A tryptophan on a helix of the target, a DUF6841 domain-containing protein, lay in the middle of the site chosen for a 123-residue nanobody. All structures and binding outcomes described here were predicted by computation, not measured.

Target sequence: MIDDSNNILNTFNQYAKTFESLNPLSVLSFYHYPAILISPDKVVTVKNWIEGFVVFTAVMAELKFRGYAYSEAESLSVDQLSDRLATVKGIVIRFKENRQKLERFGLAYTMRRENDGWKIVVGALYELETSA

Starting nanobody: EVQLVESGGGLVKPGGSLRLSCAASGFTISRLDMAWFRQAPGKEREFVSAIFKDGEIYYARSVKGRFTISRDNAKNSLYLQMNSLRAEDTAVYYCAAHPGSDDDTGLKPGIYWGQGTLVTVSS

The two are predicted to dock like this:
Amino acid sequence: MIDDSNNILNTFNQYAKTFESLNPLSVLSFYHYPAILISPDKVVTVKNWIEGFVVFTAVMAELKFRGYAYSEAESLSVDQLSDRLATVKGIVIRFKENRQKLERFGLAYTMRRENDGWKIVVGALYELETSA
Amino acid sequence: EVQLVESGGGLVKPGGSLRLSCAASGFTISRLDMAWFRQAPGKEREFVSAIFKDGEIYYARSVKGRFTISRDNAKNSLYLQMNSLRAEDTAVYYCAAHPGSDDDTGLKPGIYWGQGTLVTVSS
């Protein structure tokens, strides 16, 4: 197996940075279609990039309403399972411009190697145990 | 080099019709997903309609039943027939191309955009 962990991590970080722009068109090329988006509330299938645009328009509109400005990762790790499959796991905090925390959550993303790079196939976000 | 050039925009009264065209060069239109988006002044760009390389067609809810997307592979062109136009359809309309998943065209990642064509619906 050819180790591509740095490229996988760099791709995920580019996605995360691009997401901060809250432009739903800008994130679509990071995904494989179909894709699965998982949150504590629901599982959403995304058949194609037009469905991705609709889903991310809604997600990003809500974040904009809440005052979202940027994210920081507390941790990120890559586990490459094969030449064409990897997972990215971590803990992320979303912030407002004044550095007030909006939320802290875990993520577990499945990425697949395609002709033009690594793509997200499953994006899963999960609740962390409440800190005292 | 990929190029998309829209035409057919103009001023039309409510209830009228327009047909937009998008001439593509630098790629074969049937190998990419093609779409129309629009942007009204002061608003975010929004989805209007798409025709995928496999022939599947999507419409935004606001235009379904009034607008028809089509393509002509021989002319390498995308079209949008707009009927029953309303004031809220006033926008710059953009032709877009996207390679989709599992693409092997060698095109850079992202959406390719035309320059846009203005549609104004006003009495």
């Amino acid at each position: 197996m050819i180790d591509d962990s740095n490229n996988i991590l760099n791709t995920f970080n580019q996605y995360a940075k691009t997401f901060e722009s809250l432009n739903p068109l800008s994130v679509l090329s990071f995904y494989h279609y179909p894709a699965i988006l998982i949150s504590p509330d629901k599982v959403v299938t995304v058949k194609n990039w037009i469905e991705g645009f609709v889903v991310f328009t809604a997600v990003m509109a809500e974040l904009k309403f809440r005052g979202y400005a940027y994210s920081e990762a507390e941790s990120l790790s890559v586990d490459q399972l094969s030449d064409r499959l990897a997972t990215v796991k971590g803990i992320v905090i979303r912030f407002k411009e004044n550095r007030q925390k909006l939320e802290r959550f875990g993520l577990a993303y499945t990425m697949r190697r395609e002709n033009d790079g690594w793509k997200i196939v499953v994006g899963a976000l999960y609740e962390l145990e409440t800190s005292a | 080099e990929v190029q998309l050039v829209e035409s057919g925009g103009g001023l039309v009264k409510p209830g009228g019709s327009l047909r937009l065209s998008c001439a593509a060069s630098g790629f074969t239109i049937s190998r990419l997903d093609m779409a129309w988006f629009r942007q009204a002044p002061g608003k975010e760009r929004e989805f209007v309609s798409a025709i995928f390389k496999d022939g599947e067609i999507y419409y935004a809810r606001s235009v379904k039943g009034r607008f028809t997307i089509s393509r002509d592979n021989a002319k390498n062109s995308l079209y949008l027939q707009m009927n029953s136009l309303r004031a809220e359809d006033t926008a710059v309309y953009y032709c877009a191309a996207h390679p989709g998943s599992d693409d092997d065209t060698g095109l850079k990642p992202g959406i390719y955009w035309g320059q846009g064509t203005l549609v104004t619906v006003s009495s």

Residues were numbered sequentially along each chain, not by an antibody scheme. The target's tryptophan, W49, was surrounded by binder residues D33, A35, F37, F52, H98 and I111. The nanobody's framework covered target L25, I50 and F53, while its CDR3 loop reached toward target Y33, R112, E114 and D116.

The first candidate carried A to V at position 50, F to V at position 52 and Y to E at position 58. Taken together, these CDR2 mutations were predicted to disfavor binding strongly. Binder A50 had rested on target I50, F52 had covered target N48, W49 and I50, and Y58 had hydrogen-bonded to target N48 and E51. The mutant could not be placed reliably, and no single mutation could be blamed. The starting design remained the current lead.

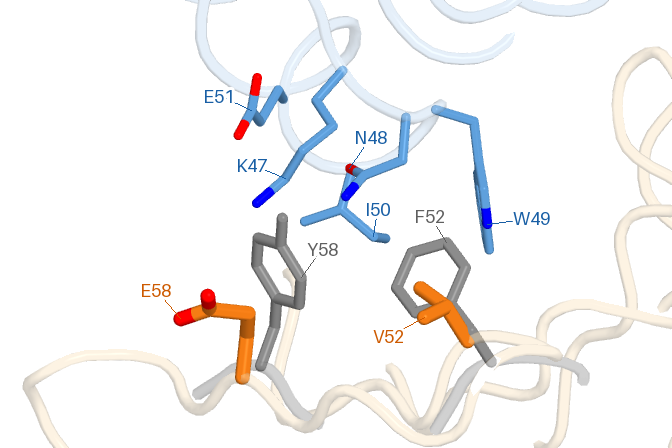
Y to E at position 58 and F to V at position 52, with old side chains gray, new ones orange and target residues K47 to E51 blue. Each close-up shows one of several predicted models, with close polar atoms joined by dashes; the discussion ignores those that don't recur across predictions.

The second candidate combined Y to E at position 58, H to K at position 98 and P to A at position 99. Due to these mutations, the modeled interaction was greatly reinforced. Binder E58 kept the hydrogen bond to target N48 but brought a like charge near target E51. Binder K98 lay against target W49, as the histidine had, and position 99 made no steady contact in either form. Binder S101, however, shifted from target Y33 to D116, which suggested that CDR3 had rearranged. The contacts did not explain so large a gain, and all three mutations passed together into the current lead.

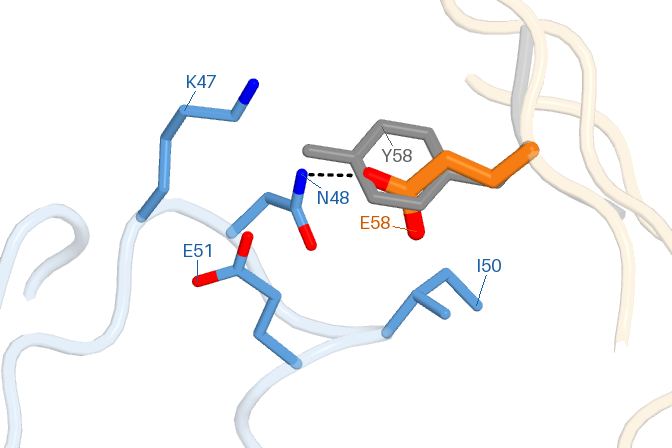
Y to E at position 58, beside target K47, N48, I50 and E51.

The binder bearing F to I at position 52 was predicted to stick to the target far worse than the current lead. The phenylalanine had pressed against target N48 and I50, whereas isoleucine only grazed them. Hydrophobicity alone seemed insufficient here, and the reach and flat face of the ring probably mattered.

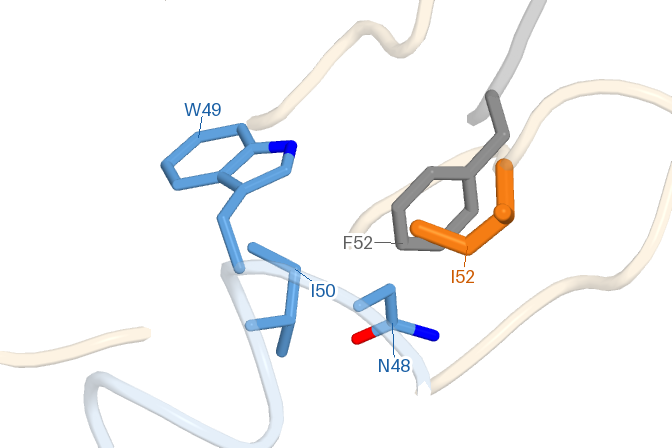
F to I at position 52, with target N48, W49 and I50.

Next came K to F at position 98, S to H at position 101 and D to L at position 102. Relative to the current lead, these weakened the computed association. Binder F98 met target L28, S29 and Y33 as well as W49, and binder I111 gained contact with target L25. Yet H101 only brushed target D116, where serine had nestled, and L102 gave up a hydrogen bond to target N115. The losses at this polar edge may have outweighed the added packing.

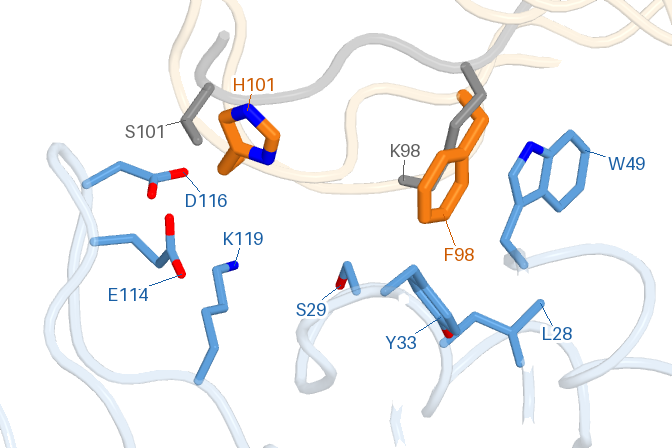
K to F at position 98 and S to H at position 101, with target residues including Y33, W49, D116 and K119.

D to S at position 33, E to P at position 58 and D to E at position 102 together made a far looser predicted binder than the current lead. The original residues had hydrogen-bonded to target W49, N48 and N115, respectively. Proline cannot form such a side-chain bond and may have distorted its strand, but without a dependable model of the complex the cause remained open.

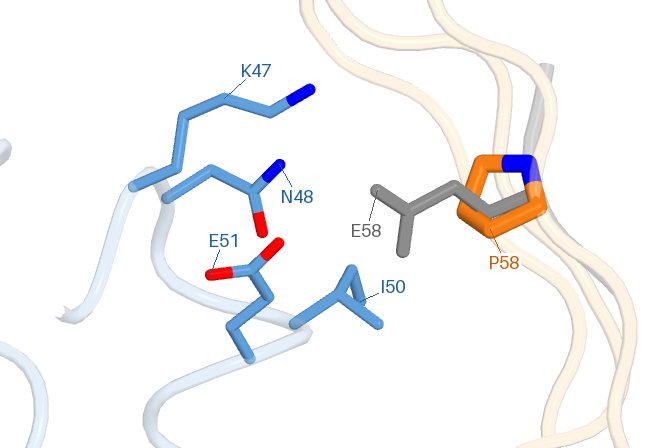
E to P at position 58, overlaid on the current lead's pose near target N48, I50 and E51.

Taken as a set, D to S at position 54, K to H at position 98 and S to P at position 101 appeared to disfavor binding in the model. Position 54 had no steady contact before or after, and H98 still lay on target W49. Binder P101 traded target D116 for contact with E114 and a backbone hydrogen bond to N115, while binder R45 reached target L25. These contacts offered no clear reason for the decline.

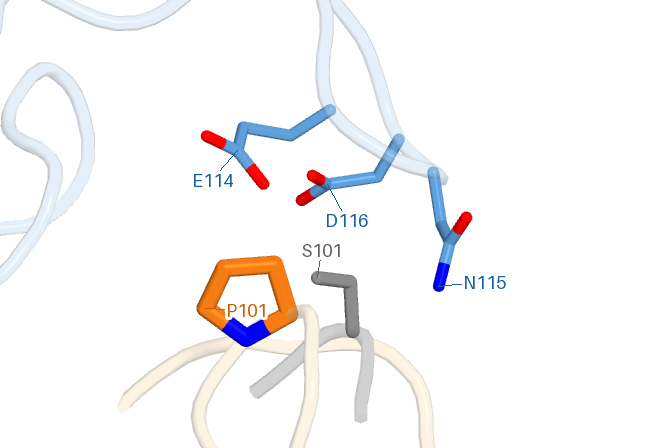
S to P at position 101, beside target E114, N115 and D116.

With K to V at position 98, the predicted interaction was severely undermined. Lysine had lain against target W49, and the valine mutant found no convincing position on the target. A long side chain can lay its methylene groups along an indole ring, whereas a short, beta-branched one probably could not span the gap.

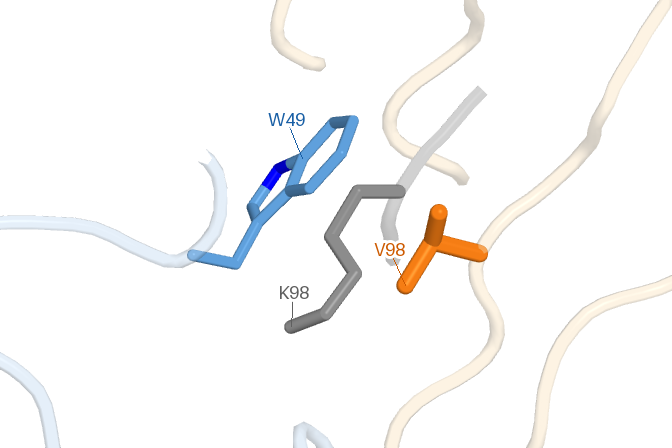
K to V at position 98, next to target W49.

The candidate bearing D to S at position 33, E to M at position 58 and D to Q at position 102 was expected to stick far worse than the current lead. Binder S33 still touched target W49, M58 settled against target I50, and Q102 had no lasting partner. The hydrogen bonds from these positions to target W49, N48 and N115 were all gone, and the new hydrophobic contact apparently did not compensate.

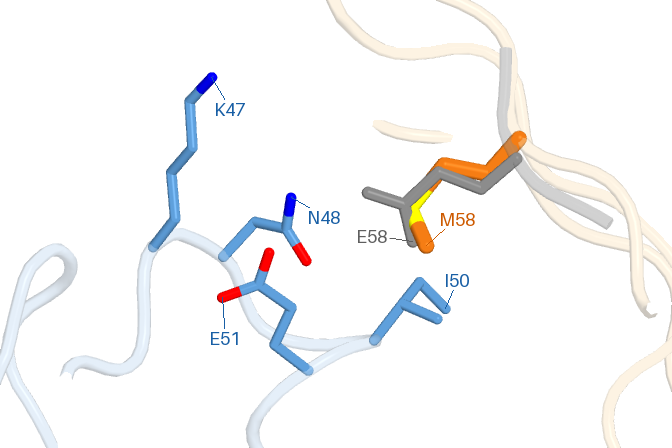
E to M at position 58, with target K47, N48, I50 and E51.

Relative to the current lead, D to A at position 33 greatly weakened the predicted association. This CDR1 aspartate had both touched target W49 and hydrogen-bonded to it, a natural pairing of carboxylate and indole NH. Alanine offered no acceptor and less surface, and either loss might have explained why no reliable complex emerged.

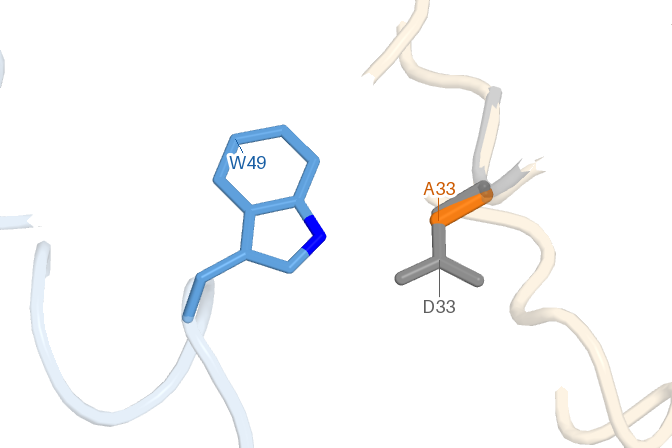
D to A at position 33, overlaid on the current lead's pose beside target W49.

I to H at position 111 likely made the nanobody a much looser binder than the current lead, according to the prediction. The isoleucine had formed part of the nonpolar wall around target W49. The mutant could not be positioned with confidence, so it was only an inference that a flatter, more polar side chain fitted that wall poorly.

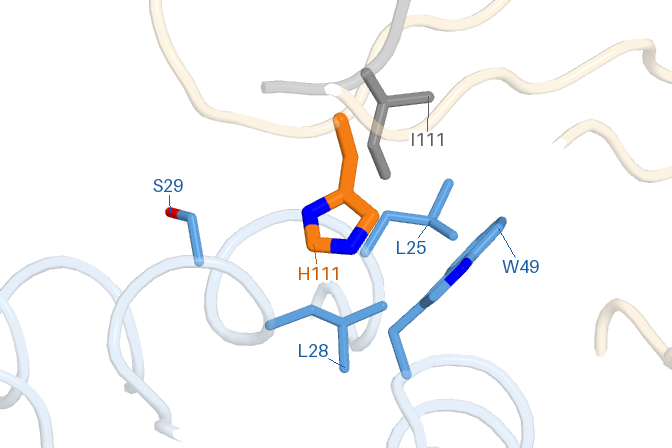
I to H at position 111, with target L25, L28, S29 and W49.

Taken on its own, D to S at position 33 appeared to disfavor modeled binding strongly, leaving no trustworthy pose. Serine can form hydrogen bonds, but it is shorter than aspartate and uncharged, and it apparently could not replace the bond to target W49. This mutation alone could therefore have accounted for the decline of both earlier candidates that contained it.

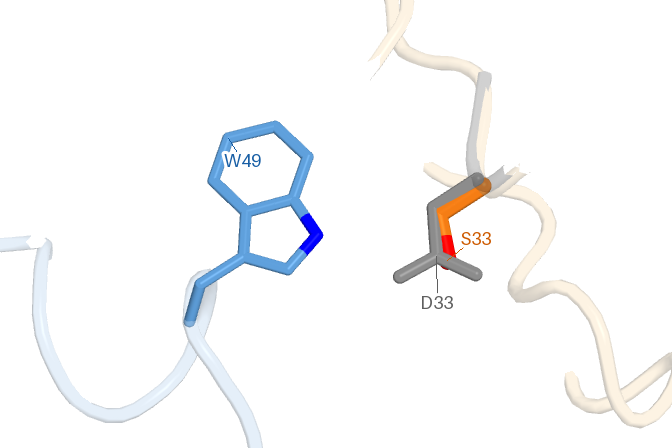
D to S at position 33, superimposed on the current lead's pose next to target W49.

Another candidate joined A to L at position 35, A to W at position 50 and S to N at position 101. Due to these mutations, the computed interaction was badly undermined, and no credible complex formed. The two alanines had sat directly against target W49 and I50, and the serine against target D116. Larger residues may have crowded the target helix away, although none was tested separately.

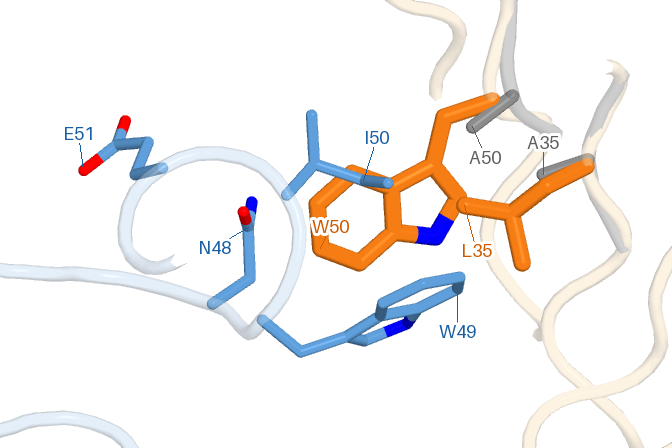
A to L at position 35 and A to W at position 50, overlaid on the current lead's pose with target N48 to E51.

The binder bearing A to K at position 50, F to Y at position 52 and S to Y at position 101 was predicted to stick much worse than the current lead. Its placement was too uncertain to reveal new contacts. Lysine would have brought bulk and charge to target I50, and the tyrosines might have crowded target N48 and D116, but these effects could not be separated.

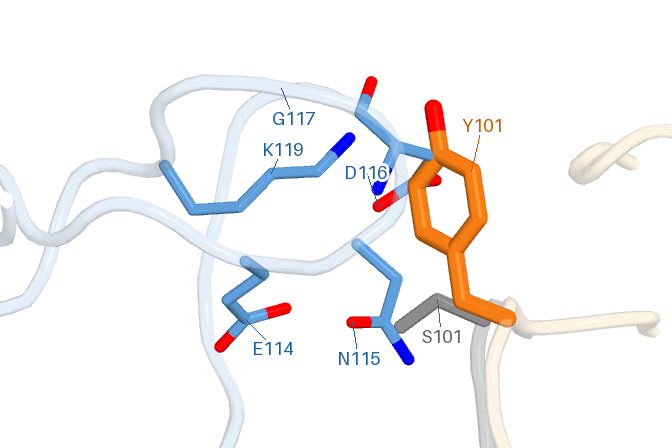
S to Y at position 101, superimposed on the current lead's pose near target E114, N115, D116 and K119.

Relative to the current lead, E to D at position 58 did not appreciably alter the predicted association. The shorter acid lost the hydrogen bond to target N48 and merely skimmed I50, but it also no longer sat close to the negative charge of target E51. Either the effects canceled or neither mattered much. E58 was retained.

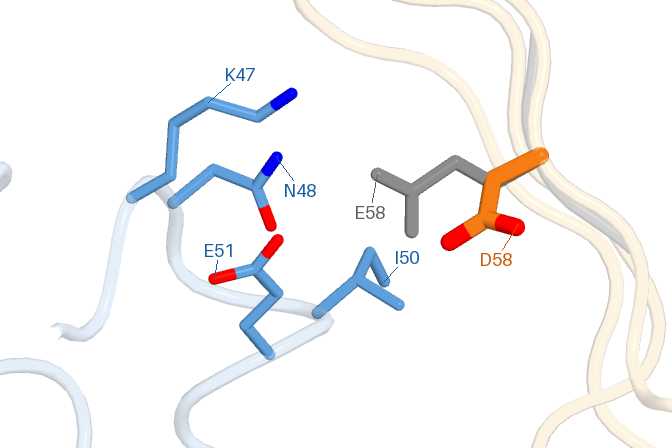
E to D at position 58, beside target K47, N48, I50 and E51.

A to W at position 35, E to Y at position 58 and K to W at position 98 gave a candidate expected to bind far more loosely than the current lead. No well-defined complex resulted. Y58 had been accommodated in the starting design, so suspicion fell on the two tryptophans, both placed where smaller residues already touched target W49.

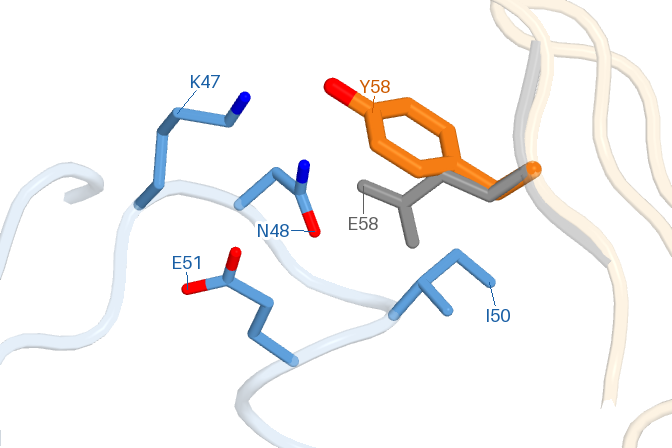
E to Y at position 58, overlaid on the current lead's pose with target N48, I50 and E51.

Taken on its own, K to Y at position 98 appeared to favor binding in the model. The tyrosine kept contact with target W49 and also reached target Y33, plausibly because a broad ring could bridge the two aromatic residues. Elsewhere, binder D102 gained a salt bridge to target R112, while binder E58 lost its hydrogen bond to target N48. This candidate became the current lead.

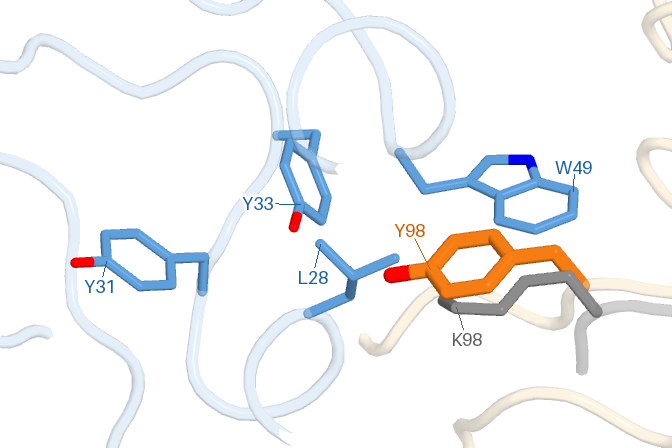
K to Y at position 98, among target L28, Y31, Y33 and W49.

Due to Y to T at position 98, the predicted interaction was sharply undermined, and the mutant had no reliable placement. Threonine, short and beta-branched like valine, presumably could not fill the space the ring had occupied against target Y33 and W49. The tyrosine was kept.

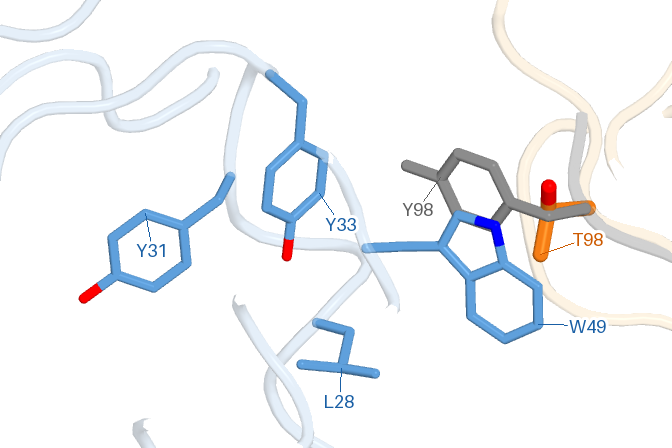
Y to T at position 98, superimposed on the current lead's pose with target L28, Y31, Y33 and W49.

The best design overall thus differed from the start by Y to E at position 58, H to Y at position 98 and P to A at position 99. It was predicted to bind far better than the starting nanobody, and its interface was modeled with confidence.

Final nanobody: EVQLVESGGGLVKPGGSLRLSCAASGFTISRLDMAWFRQAPGKEREFVSAIFKDGEIEYARSVKGRFTISRDNAKNSLYLQMNSLRAEDTAVYYCAAYAGSDDDTGLKPGIYWGQGTLVTVSS

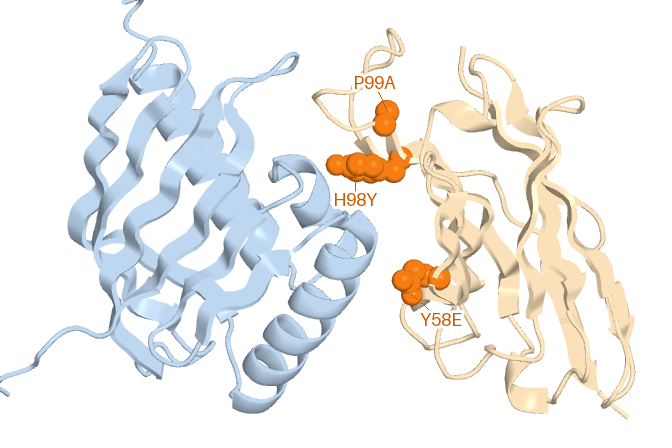
The whole final complex, with the target pale blue, the binder pale orange and the side chains that differ from the start as orange spheres.

The predictions favored a binder that enclosed target W49 closely, with aspartate at position 33 to accept a hydrogen bond, nonpolar isoleucine at 111, and tyrosine at 98 to reach target Y33 as well. An aromatic residue at 98 was no guarantee, since phenylalanine and tryptophan appeared only in combinations that fared worse. Binder F52 supplied a ring against target N48 and I50, and framework residues F37, R45, F47 and W113, never varied, together covered target L25, W49, I50 and F53. At the polar edge, binder S101 hydrogen-bonded to target E114 and N115, and binder D102 paired with target R112. Position 58 tolerated either acid.

The predictions argued against shortening binder D33, removing the ring at 52, placing histidine at 111 or using a short branched residue at 98. They also disfavored bulk at positions 35 and 50, though less certainly, because those alanines were changed only alongside other residues.